# An antibody Fv against a DUF6894 domain

The binder covers a mixed surface on a DUF6894 domain-containing protein from Hyphomicrobiales. A helical stretch presents acidic side chains and small alanines, while neighbouring strands and loops supply both hydrophobic and charged groups.

Target sequence: MPKYRFTTDDGKKVDRGDNPLDFADDKAATDAAQEALADMVHEVLPNGNSVDLTADVEDIAGKKIYHASLKFRGETADEGRARAAQLDAEADAAVDAVAKALDPDRNKTPN

Starting Fv: VH: QVQLVQSGAEVKKPGASVKVSCKAFGYTFTTYQIHWVRQAPGQGLEWVGWINPNLGTTNYAQKFQGRVTMTRDTSISTAYMELSRLRSDDTAVYYCARPGLIRKYIGIWGQGTMVTVSS VL: DIQMTQSPSSVSASVGDRVTIACRASESVGDKLNWYQQRPGKAPQLLIYAADSLLSGVPSRFSGSGSGTDFTLTINSLQPEDFATYYCQQDYSDSVTFGGGTKLEIK

In silico complex, binder last:
């Protein structure tokens, strides 16, 4: 039966699974990594405005199979306004080269 | 939400067997191990073993080798623990429990099943 | 199987006291040591995982420390709801084991 090793990082502690886990195939192991990230979100939130979570999967030979991450960012409306004002101030300080972007319809890129 | 629901209390005579069920809700049953932990009245927690529901593989505490059998039915998301050749010191609450996938601390516990073994 | 030994088996204390509970493993378990609280008639509840990491929602008066074979759970400034039984548990091995428990009673 294929065995896999998982490593997780919740931004505070890296946890390397010492005992490999049995899964039928790579897809089952990578689906499990996604479920593990969901569990980690539940364990660490609510707790501030910034959380970075990762899960990595290796086979028993040490071959890297999968990397997954979840990033949480929160802000109040006031914090968002402060951030936007800071970006505007930085853009104003930059020379007109930023304003010379020839594609003025380039709105915010999707994130 | 994520939940483990166990079968009801059992009263058995010495020498009999008992089979406790544990039905899982709210998550993909085959992804996580199911552990069984018992607690005799007034006593501490005692790990019985685990089953991998996907593969059906098991690991039993040495004390229970030869007397315990853990199985599952993935079609109804249910795990089972059967303990044979019961004796009075098997009287306990039996919990099923789900650890995390990587970190094996146990965040989800069933409500417990009281098994009483008496003459 | 890895043997887990807790001490003391019981302790009497007053609200506001600081209490320390010890757990010793028969062989190194790294940081794979978890702490549970169990109130009478209830299933155990996880408090601390990986020796010193508090589960979200656990009061900061709880702390854990140690690695290898020797671990402690500390409760600063006991509250009435803290009177319960506490268990350590190793998850280093495929074969999980629990400590014998420490009953914390009101003085």
């Amino acid at each position: 039966m294929p065995k896999y090793r998982f490593t997780t990082d919740d931004g505070k502690k890296v946890d390397r699974g010492d005992n490999p886990l049995d899964f039928a195939d790579d897809k089952a192991a990578t689906d499990a990594a996604q479920e593990a990230l969901a569990d980690m979100v539940h364990e660490v939130l609510p707790n501030g405005n910034s959380v970075d979570l990762t899960a990595d999967v290796e086979d028993i030979a040490g071959k890297k199979i999968y990397h997954a991450s979840l990033k949480f960012r929160g802000e109040t409306a006031d914090e968002g306004r402060a951030r936007a004002a800071q970006l505007d101030a930085e853009a104003d300080a930059a020379v007109d080269a930023v304003a010379k972007a020839l594609d003025p319809d380039r709105n915010k890129t999707p994130n | 939400q994520v939940q483990l629901v166990q079968s009801g209390a059992e009263v058995k005579k010495p020498g009999a067997s008992v089979k406790v069920s544990c039905k899982a809700f709210g998550y993909t049953f085959t992804t996580y191990q199911i552990h069984w932990v018992r607690q005799a009245p007034g006593q501490g927690l005692e790990w019985v073993g685990w089953i991998n529901p996907n593969l059906g593989t098991t690991n039993y505490a040495q004390k229970f080798q030869g007397r315990v059998t853990m199985t599952r039915d993935t079609s109804i998301s249910t795990a089972y623990m059967e303990l044979s050749r019961l004796r009075s010191d098997d009287t306990a609450v039996y919990y099923c429990a789900r650890p995390g996938l990587i970190r094996k601390y146990i965040g989800i516990w069933g409500q417990g099943t009281m098994v009483t073994v008496s003459s | 199987d890895i043997q887990m030994t807790q001490s003391p088996s019981s302790v009497s204390a007053s609200v506001g006291d600081r209490v320390t509970i010890a757990c010793r493993a028969s062989e190194s378990v790294g940081d794979k040591l978890n702490w549970y609280q169990q109130r009478p008639g209830k299933a155990p509840q996880l408090l601390i995982y990986a020796a010193d990491s508090l589960l979200s929602g656990v009061p900061s008066r709880f702390s854990g420390s140690g690695s290898g074979t020797d671990f402690t759970l500390t409760i600063n400034s006991l509250q009435p709801e803290d009177f319960a039984t506490y268990y350590c548990q190793q998850d280093y091995s495929d074969s999980v084991t629990f400590g014998g428990g420490t009953k914390l009673e009101i003085k």

All structures and outcomes here are computed, and none has been confirmed by experiment. Binder residues carry HC or LC for the heavy or light chain, and all other residues belong to the target. Numbering is sequential along each chain and follows no antibody scheme. Each candidate is built on the running best, initially the starting Fv, and compared with it.

## The helical face and the light-chain rim

The first candidate is HC Arg98His + HC Leu101Ala + LC Asp94Ser. HC Leu101, in CDR-H3, rests on target Ala32 and Ala36, while HC Arg98 grazes Asp39 and LC Asp94 grazes Asn19. With these changes, predicted binding stays about the same. HC His98 and LC Ser94 have no stable partners, but HC Ala101 meets Glu35 and Ala36 and hydrogen-bonds through its backbone to Asp39. New contacts may offset a lost salt bridge between HC Arg103 and Asp15.

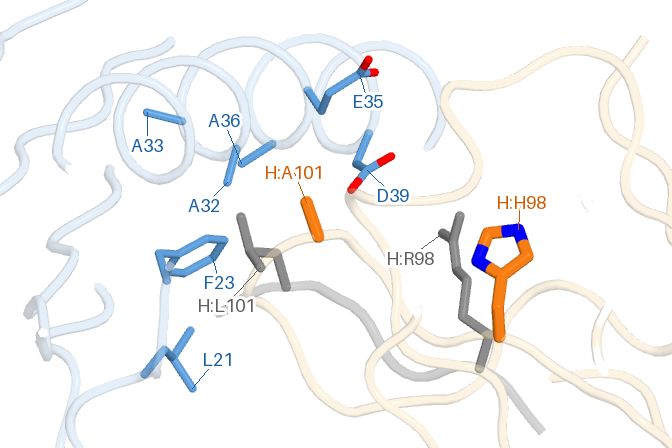
HC Leu101Ala and HC Arg98His near target Ala32, Ala36 and Asp39, with old side chains gray, new ones orange and target residues blue. The close-ups each come from a single predicted structure, whose polar contacts are dashed; the description keeps to bonds found in a majority of the models.

LC Asp31Glu lengthens a CDR-L1 acid that pairs with target Lys13. In silico, affinity is on par with the running best. The salt bridge survives, probably because the flexible lysine accommodates an extra methylene.

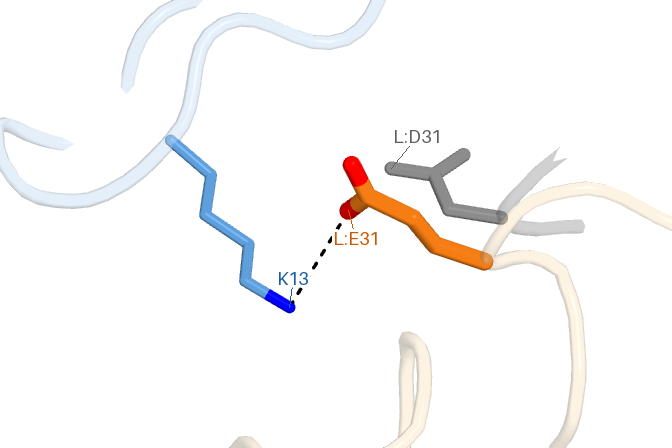
LC Asp31Glu beside target Lys13.

LC Tyr92Met replaces a CDR-L3 residue that lies against target Asp18 and hydrogen-bonds through its backbone to Asn19. Against the running best, it ties on predicted affinity. Methionine keeps the backbone bond and gives up the packing, suggesting that the ring contributes little.

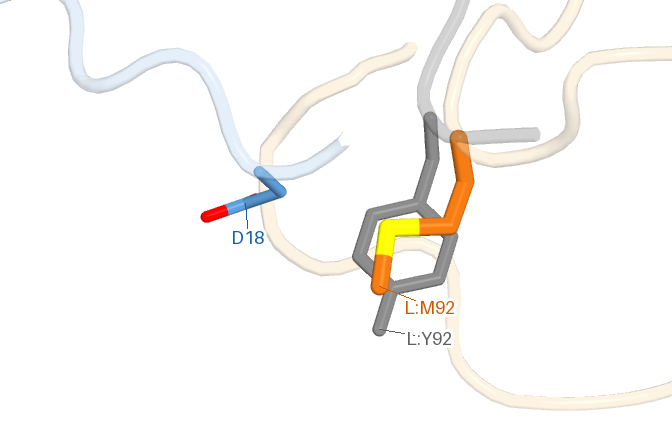
LC Tyr92Met beside target Asp18.

LC Ser56Met alters a CDR-L2 residue whose backbone bonds to that of target Glu43. Modelled affinity holds steady. Methionine reaches Val44 and Asn47, perhaps compensating for the loss of that bond and of the HC Arg103 bridge to Asp15.

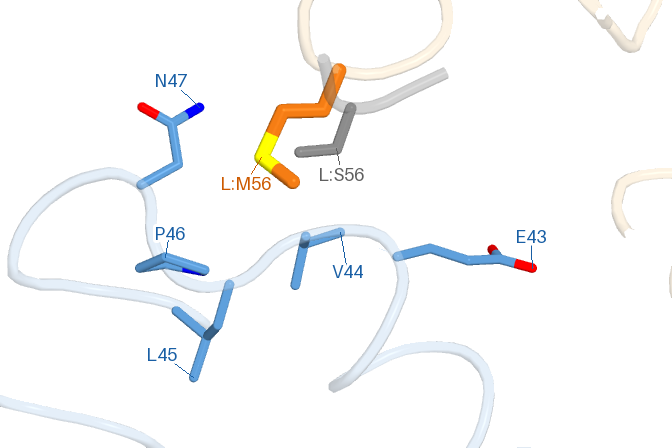
LC Ser56Met near target Glu43, Val44 and Asn47.

HC Leu101Trp enlarges the side chain over target Ala32 and Ala36. Binding is expected to persist essentially unchanged. Tryptophan retains both contacts and adds Phe6, so the site appears to have room for bulk without rewarding it.

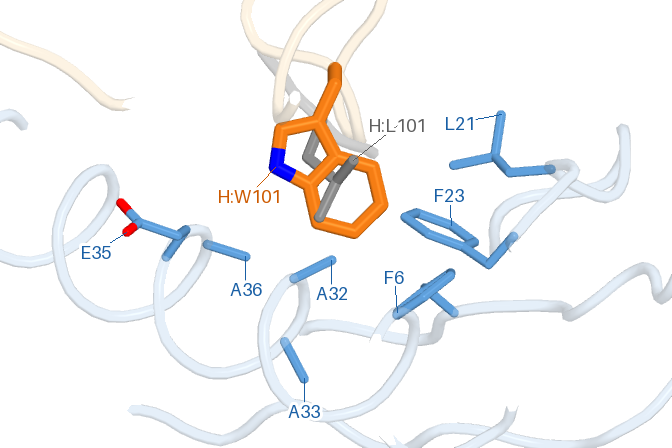
HC Leu101Trp among target Phe6, Ala32 and Ala36.

LC Ser56Pro revisits the backbone partner of target Glu43. Computed affinity is level with the running best. Proline, which has no amide hydrogen to donate, loses the bond but settles against Glu43 and Val44, apparently an even trade. The starting Fv remains the running best.

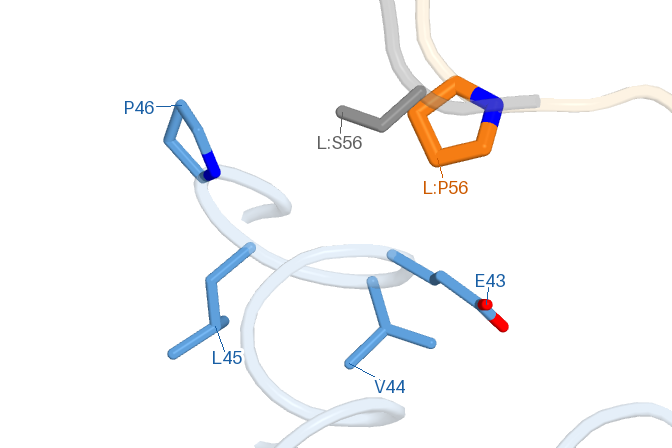
LC Ser56Pro near target Glu43 and Val44.

## Around target Glu43 and Lys13

HC Gly107Arg puts a long cationic side chain at a CDR-H3 position with no stable target contact. Against the running best, it wins on predicted affinity by a large margin and is carried forward. The arginine lies against Glu43, while HC Thr28 and HC Tyr32 gain contacts with Glu35 and HC Leu101 reaches Phe6. Two light-chain hydrogen bonds disappear. Added reach and positive charge plausibly suit this acidic stretch, though the effect may include a wider reseating of the loops.

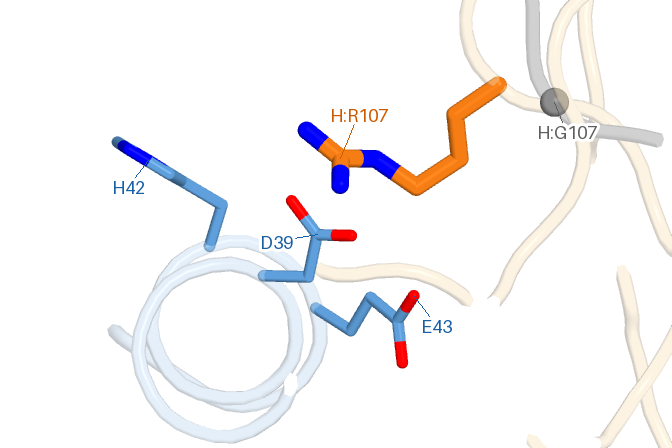
HC Gly107Arg near target Asp39, His42 and Glu43.

LC Asp31His removes an acid that bridges to target Lys13. Predicted affinity holds steady. Histidine simply leans on the lysine, so this bridge seems dispensable, perhaps because LC Asp52 offers another acid nearby.

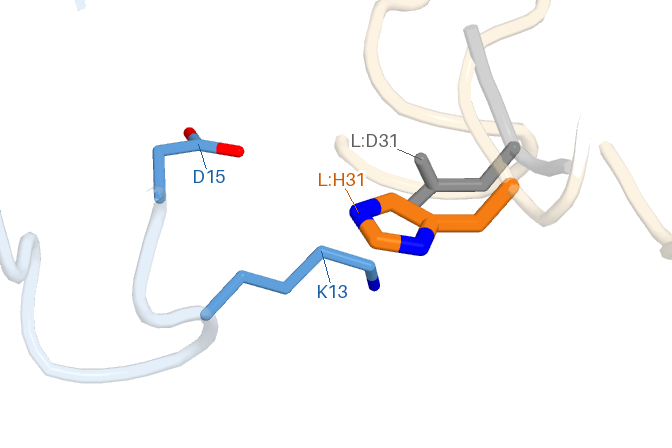
LC Asp31His near target Lys13 and Asp15.

HC Tyr105Ile replaces a CDR-H3 tyrosine that both touches and hydrogen-bonds to target Glu43. In the model, binding should stay much as it is. Isoleucine keeps the packing, and HC Arg103 forms a salt bridge to Glu43 that may make up for the missing hydroxyl. The running best keeps its tyrosine.

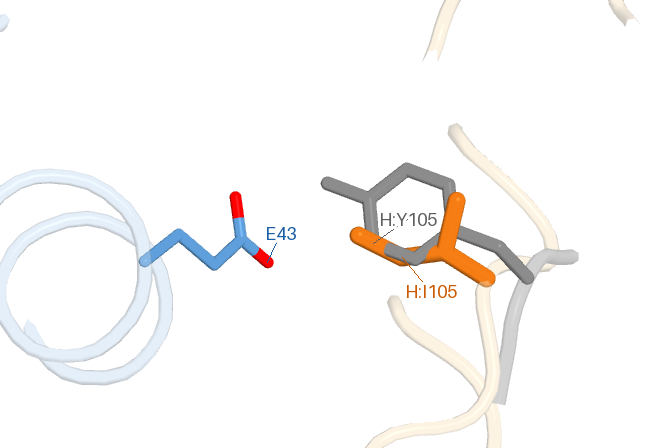
HC Tyr105Ile beside target Glu43.

## CDR-H3 and CDR-L2 across strand and helix

Next comes HC Arg98Lys + HC Ile102Leu + LC Leu55Lys. In the running best, HC Arg98 bridges to target Asp39, HC Ile102 covers Phe6, Thr7 and Thr8, and LC Leu55 rests on Glu43. In silico, affinity declines. HC Lys98 loses the bridge, HC Leu102 contacts Phe6 and Ala36, and LC Lys55 hardly reaches Glu43. No single change can be blamed, but positive charge alone seems insufficient near these acids.

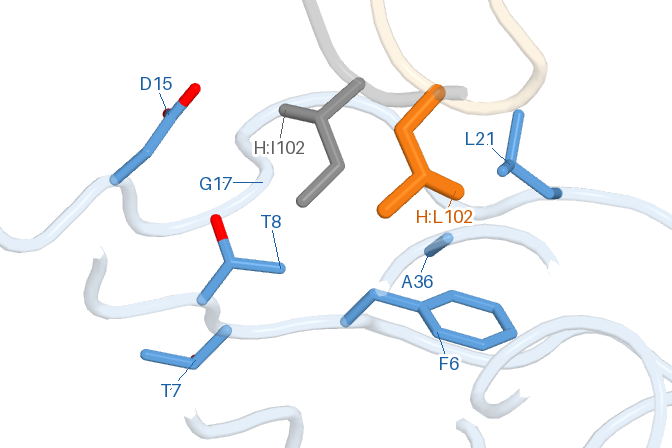
HC Ile102Leu near target Phe6, Thr8 and Ala36.

HC Leu55Ser + HC Ile102Leu + LC Ser53Gln repeats the change over target Phe6, Thr7 and Thr8. HC Leu55 touches Met1 and Asp22, and LC Ser53 skims Lys13. This candidate ties the running best on predicted affinity. HC Ser55 retains only Asp22, HC Leu102 extends to Asp15 and Gly17, and LC Gln53 meets Lys12 and Lys13. Leucine thus appears tolerable at HC 102, at least in this company.

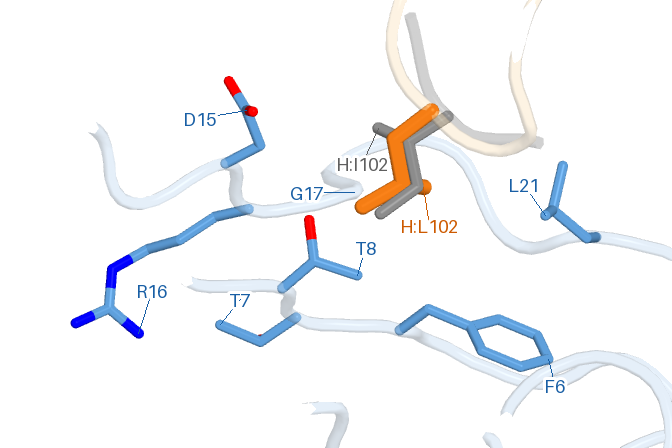
HC Ile102Leu near target Phe6, Thr8, Asp15 and Gly17.

LC Leu55Gln changes only the CDR-L2 leucine lying against target Glu43. Modelled affinity declines. Glutamine makes only glancing contact, and HC Thr28 and HC Thr31 lose hydrogen bonds to Glu35. Leucine probably fits against the glutamate's nonpolar stem better than a polar side chain does, which would also fit the earlier lysine result.

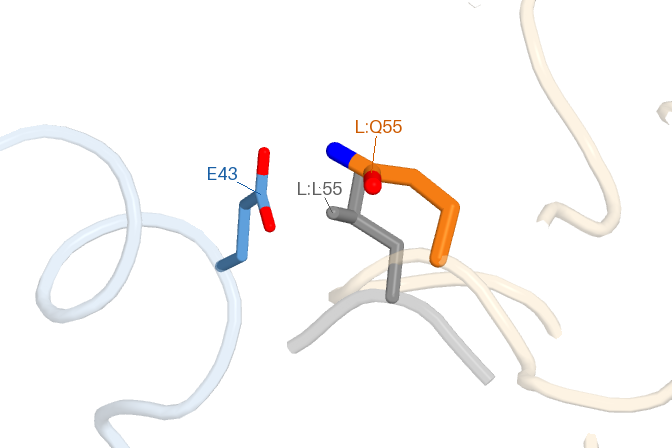
LC Leu55Gln beside target Glu43.

HC Leu55Ser + HC Tyr105Asp + HC Arg107Tyr alters the leucine on target Met1 and Asp22 and two residues that contact Glu43. With these changes, binding is expected to weaken sharply. The model cannot place the binder reliably, so no new contacts can be described. Adding an acid while removing a base beside an acidic helix could cause repulsion, although the changes are not separated here.

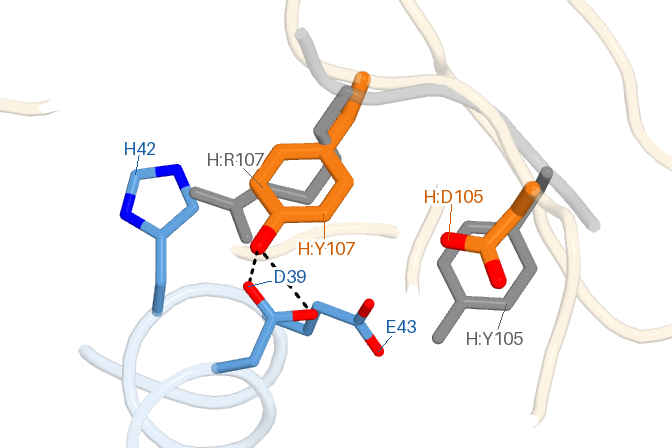
HC Arg107Tyr and HC Tyr105Asp with target Asp39, His42 and Glu43.

## CDR-H1 and its neighbours along the helix

In HC Thr31Tyr + HC Pro99Ser + LC Ala50Trp, the original threonine touches target Ala32 and hydrogen-bonds to Glu35. HC Pro99 has no stable partner, and LC Ala50 contacts Lys13 through packing and a backbone bond. In silico, affinity improves, and all three changes enter the running best. HC Tyr31 bonds to target Asp31 and lies along it and Glu35, while LC Trp50 keeps the backbone bond and covers Asp15. The larger rings may fill the interface better, but the credit belongs to the set.

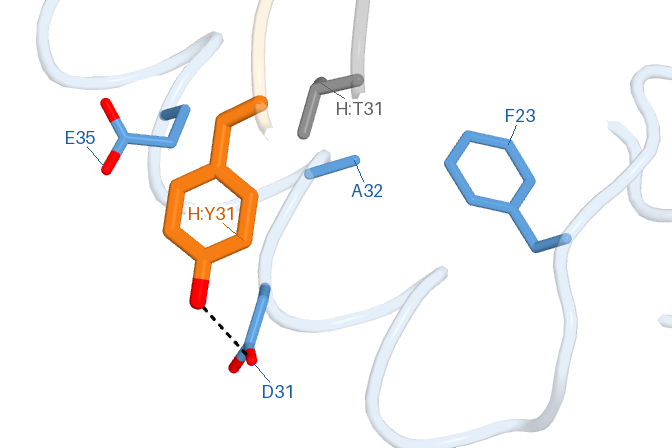
HC Thr31Tyr near target Phe23, Asp31, Ala32 and Glu35.

HC Tyr31Asn + HC Ile102Met + LC Tyr49Lys replaces the ring on target Asp31 and Glu35, the isoleucine now on Phe6 and Ala32, and a framework tyrosine on Glu43. Against the running best, it loses on predicted affinity. HC Asn31 retains only Glu35, HC Met102 touches Phe6 and Leu21, and LC Lys49 bridges to Asp10 and Glu43. HC Arg103 meanwhile leaves Thr8 and Asp10 for Asp15. The new salt bridges apparently fail to repay the lost packing and the rearrangement.

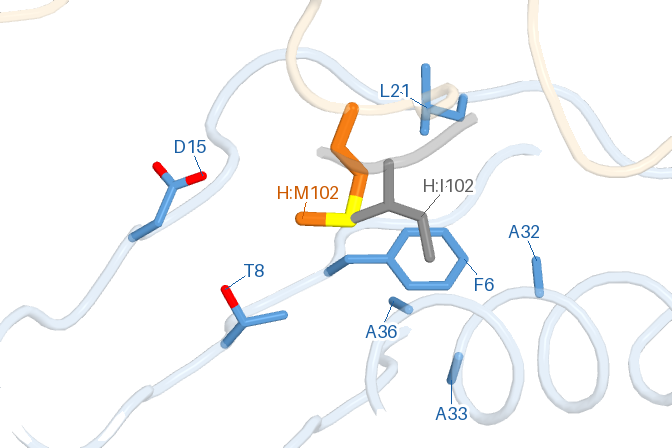
HC Ile102Met among target Phe6, Leu21 and Ala32.

HC Tyr105Ile returns on the current background, where the tyrosine still touches and bonds to target Glu43. Predicted affinity improves, and the change is kept. Isoleucine only brushes Glu43, and HC Arg107 loses its bridge there, but HC Thr28 and HC Tyr32 gain bonds to Glu35 and HC Tyr31 reaches Ala32. Since the same change tied earlier, its benefit seems to depend on context, perhaps by letting the altered CDR-H1 settle onto the helix.

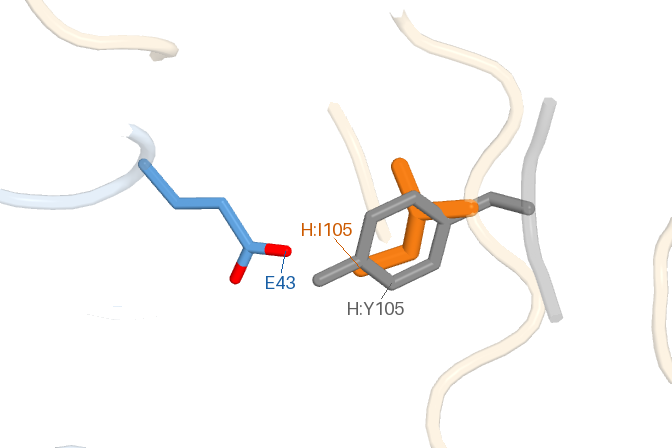
HC Tyr105Ile next to target Glu43.

HC Tyr32Ile removes a ring that lies on target Glu35 and Asp39 and bonds to both the side chain and backbone of Glu35. With this change, computed binding persists about unchanged. Isoleucine has no lasting contact, and HC Arg107 trades its Asp39 bridge for packing against His42. The contacts do not explain why these losses cost so little, and the running best stands.

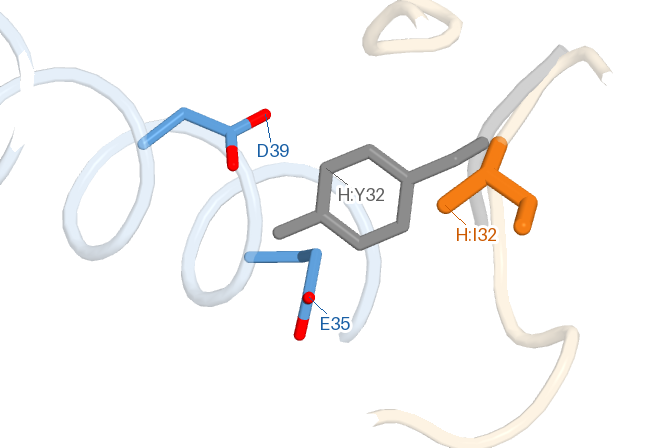
HC Tyr32Ile near target Glu35 and Asp39.

HC Tyr32Ile + HC Gln33Tyr + HC Pro53Ala removes that same ring from target Glu35 and Asp39 and alters two residues without stable target contacts. In silico, affinity improves over the running best, and the set is kept. HC Ile32 and HC Ala53 make no lasting contact, and HC Tyr33 only grazes Leu21. However, HC Tyr31 gives up its bond to target Asp31 and spreads onto Phe23 and Ala28. Because HC Tyr32Ile alone ties, the gain seems to need at least one of its companions, possibly through loop shape.

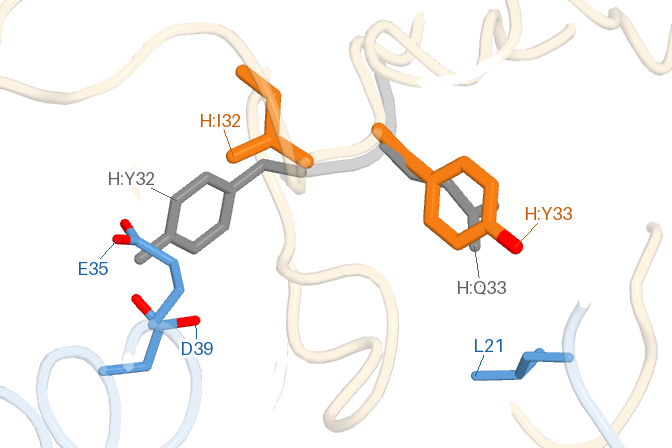
HC Tyr32Ile and HC Gln33Tyr near target Leu21, Glu35 and Asp39.

## The whole interface

That candidate is the best overall, with a confidently modelled interface and predicted binding far better than the start. It carries HC Thr31Tyr + HC Tyr32Ile + HC Gln33Tyr + HC Pro53Ala + HC Pro99Ser + HC Tyr105Ile + HC Gly107Arg + LC Ala50Trp.

Final Fv: VH: QVQLVQSGAEVKKPGASVKVSCKAFGYTFTYIYIHWVRQAPGQGLEWVGWINANLGTTNYAQKFQGRVTMTRDTSISTAYMELSRLRSDDTAVYYCARSGLIRKIIRIWGQGTMVTVSS VL: DIQMTQSPSSVSASVGDRVTIACRASESVGDKLNWYQQRPGKAPQLLIYWADSLLSGVPSRFSGSGSGTDFTLTINSLQPEDFATYYCQQDYSDSVTFGGGTKLEIK

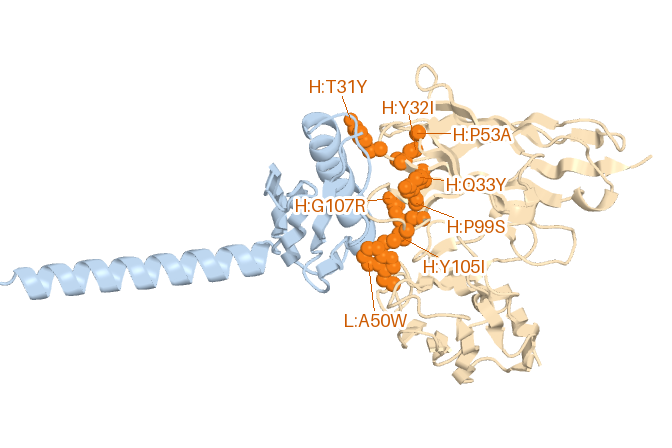
The final complex, with the target pale blue, the binder pale orange and side chains that differ from the start as orange spheres.

The predictions favor arginines in CDR-H3 facing the target's acidic surface. HC Arg107 gives the clearest single gain and ends up against His42. HC Arg98 bridges to Glu35 and Asp39, and HC Arg103 to Asp10 and Glu43, though neither arginine is tested alone.

They also favor packing around those charges: aromatic HC Tyr31 against Phe23 and the helix, aliphatic HC Leu101 and HC Ile102 over the phenylalanines and alanines, and LC Leu55 and LC Tyr49 against Glu43. LC Trp50, adopted as part of a set, covers Asp15, and isoleucine is preferred at HC 105 once that set is present. LC positions 31, 56 and 92 tolerate the substitutions tried without gaining from them.

The predictions argue against a polar residue at LC 55. Less directly, since the evidence comes from combined changes, they discourage making CDR-H3 more acidic near Glu43, treating lysine as a stand-in for HC Arg98, or trading well-seated rings for polar side chains, even when new salt bridges form.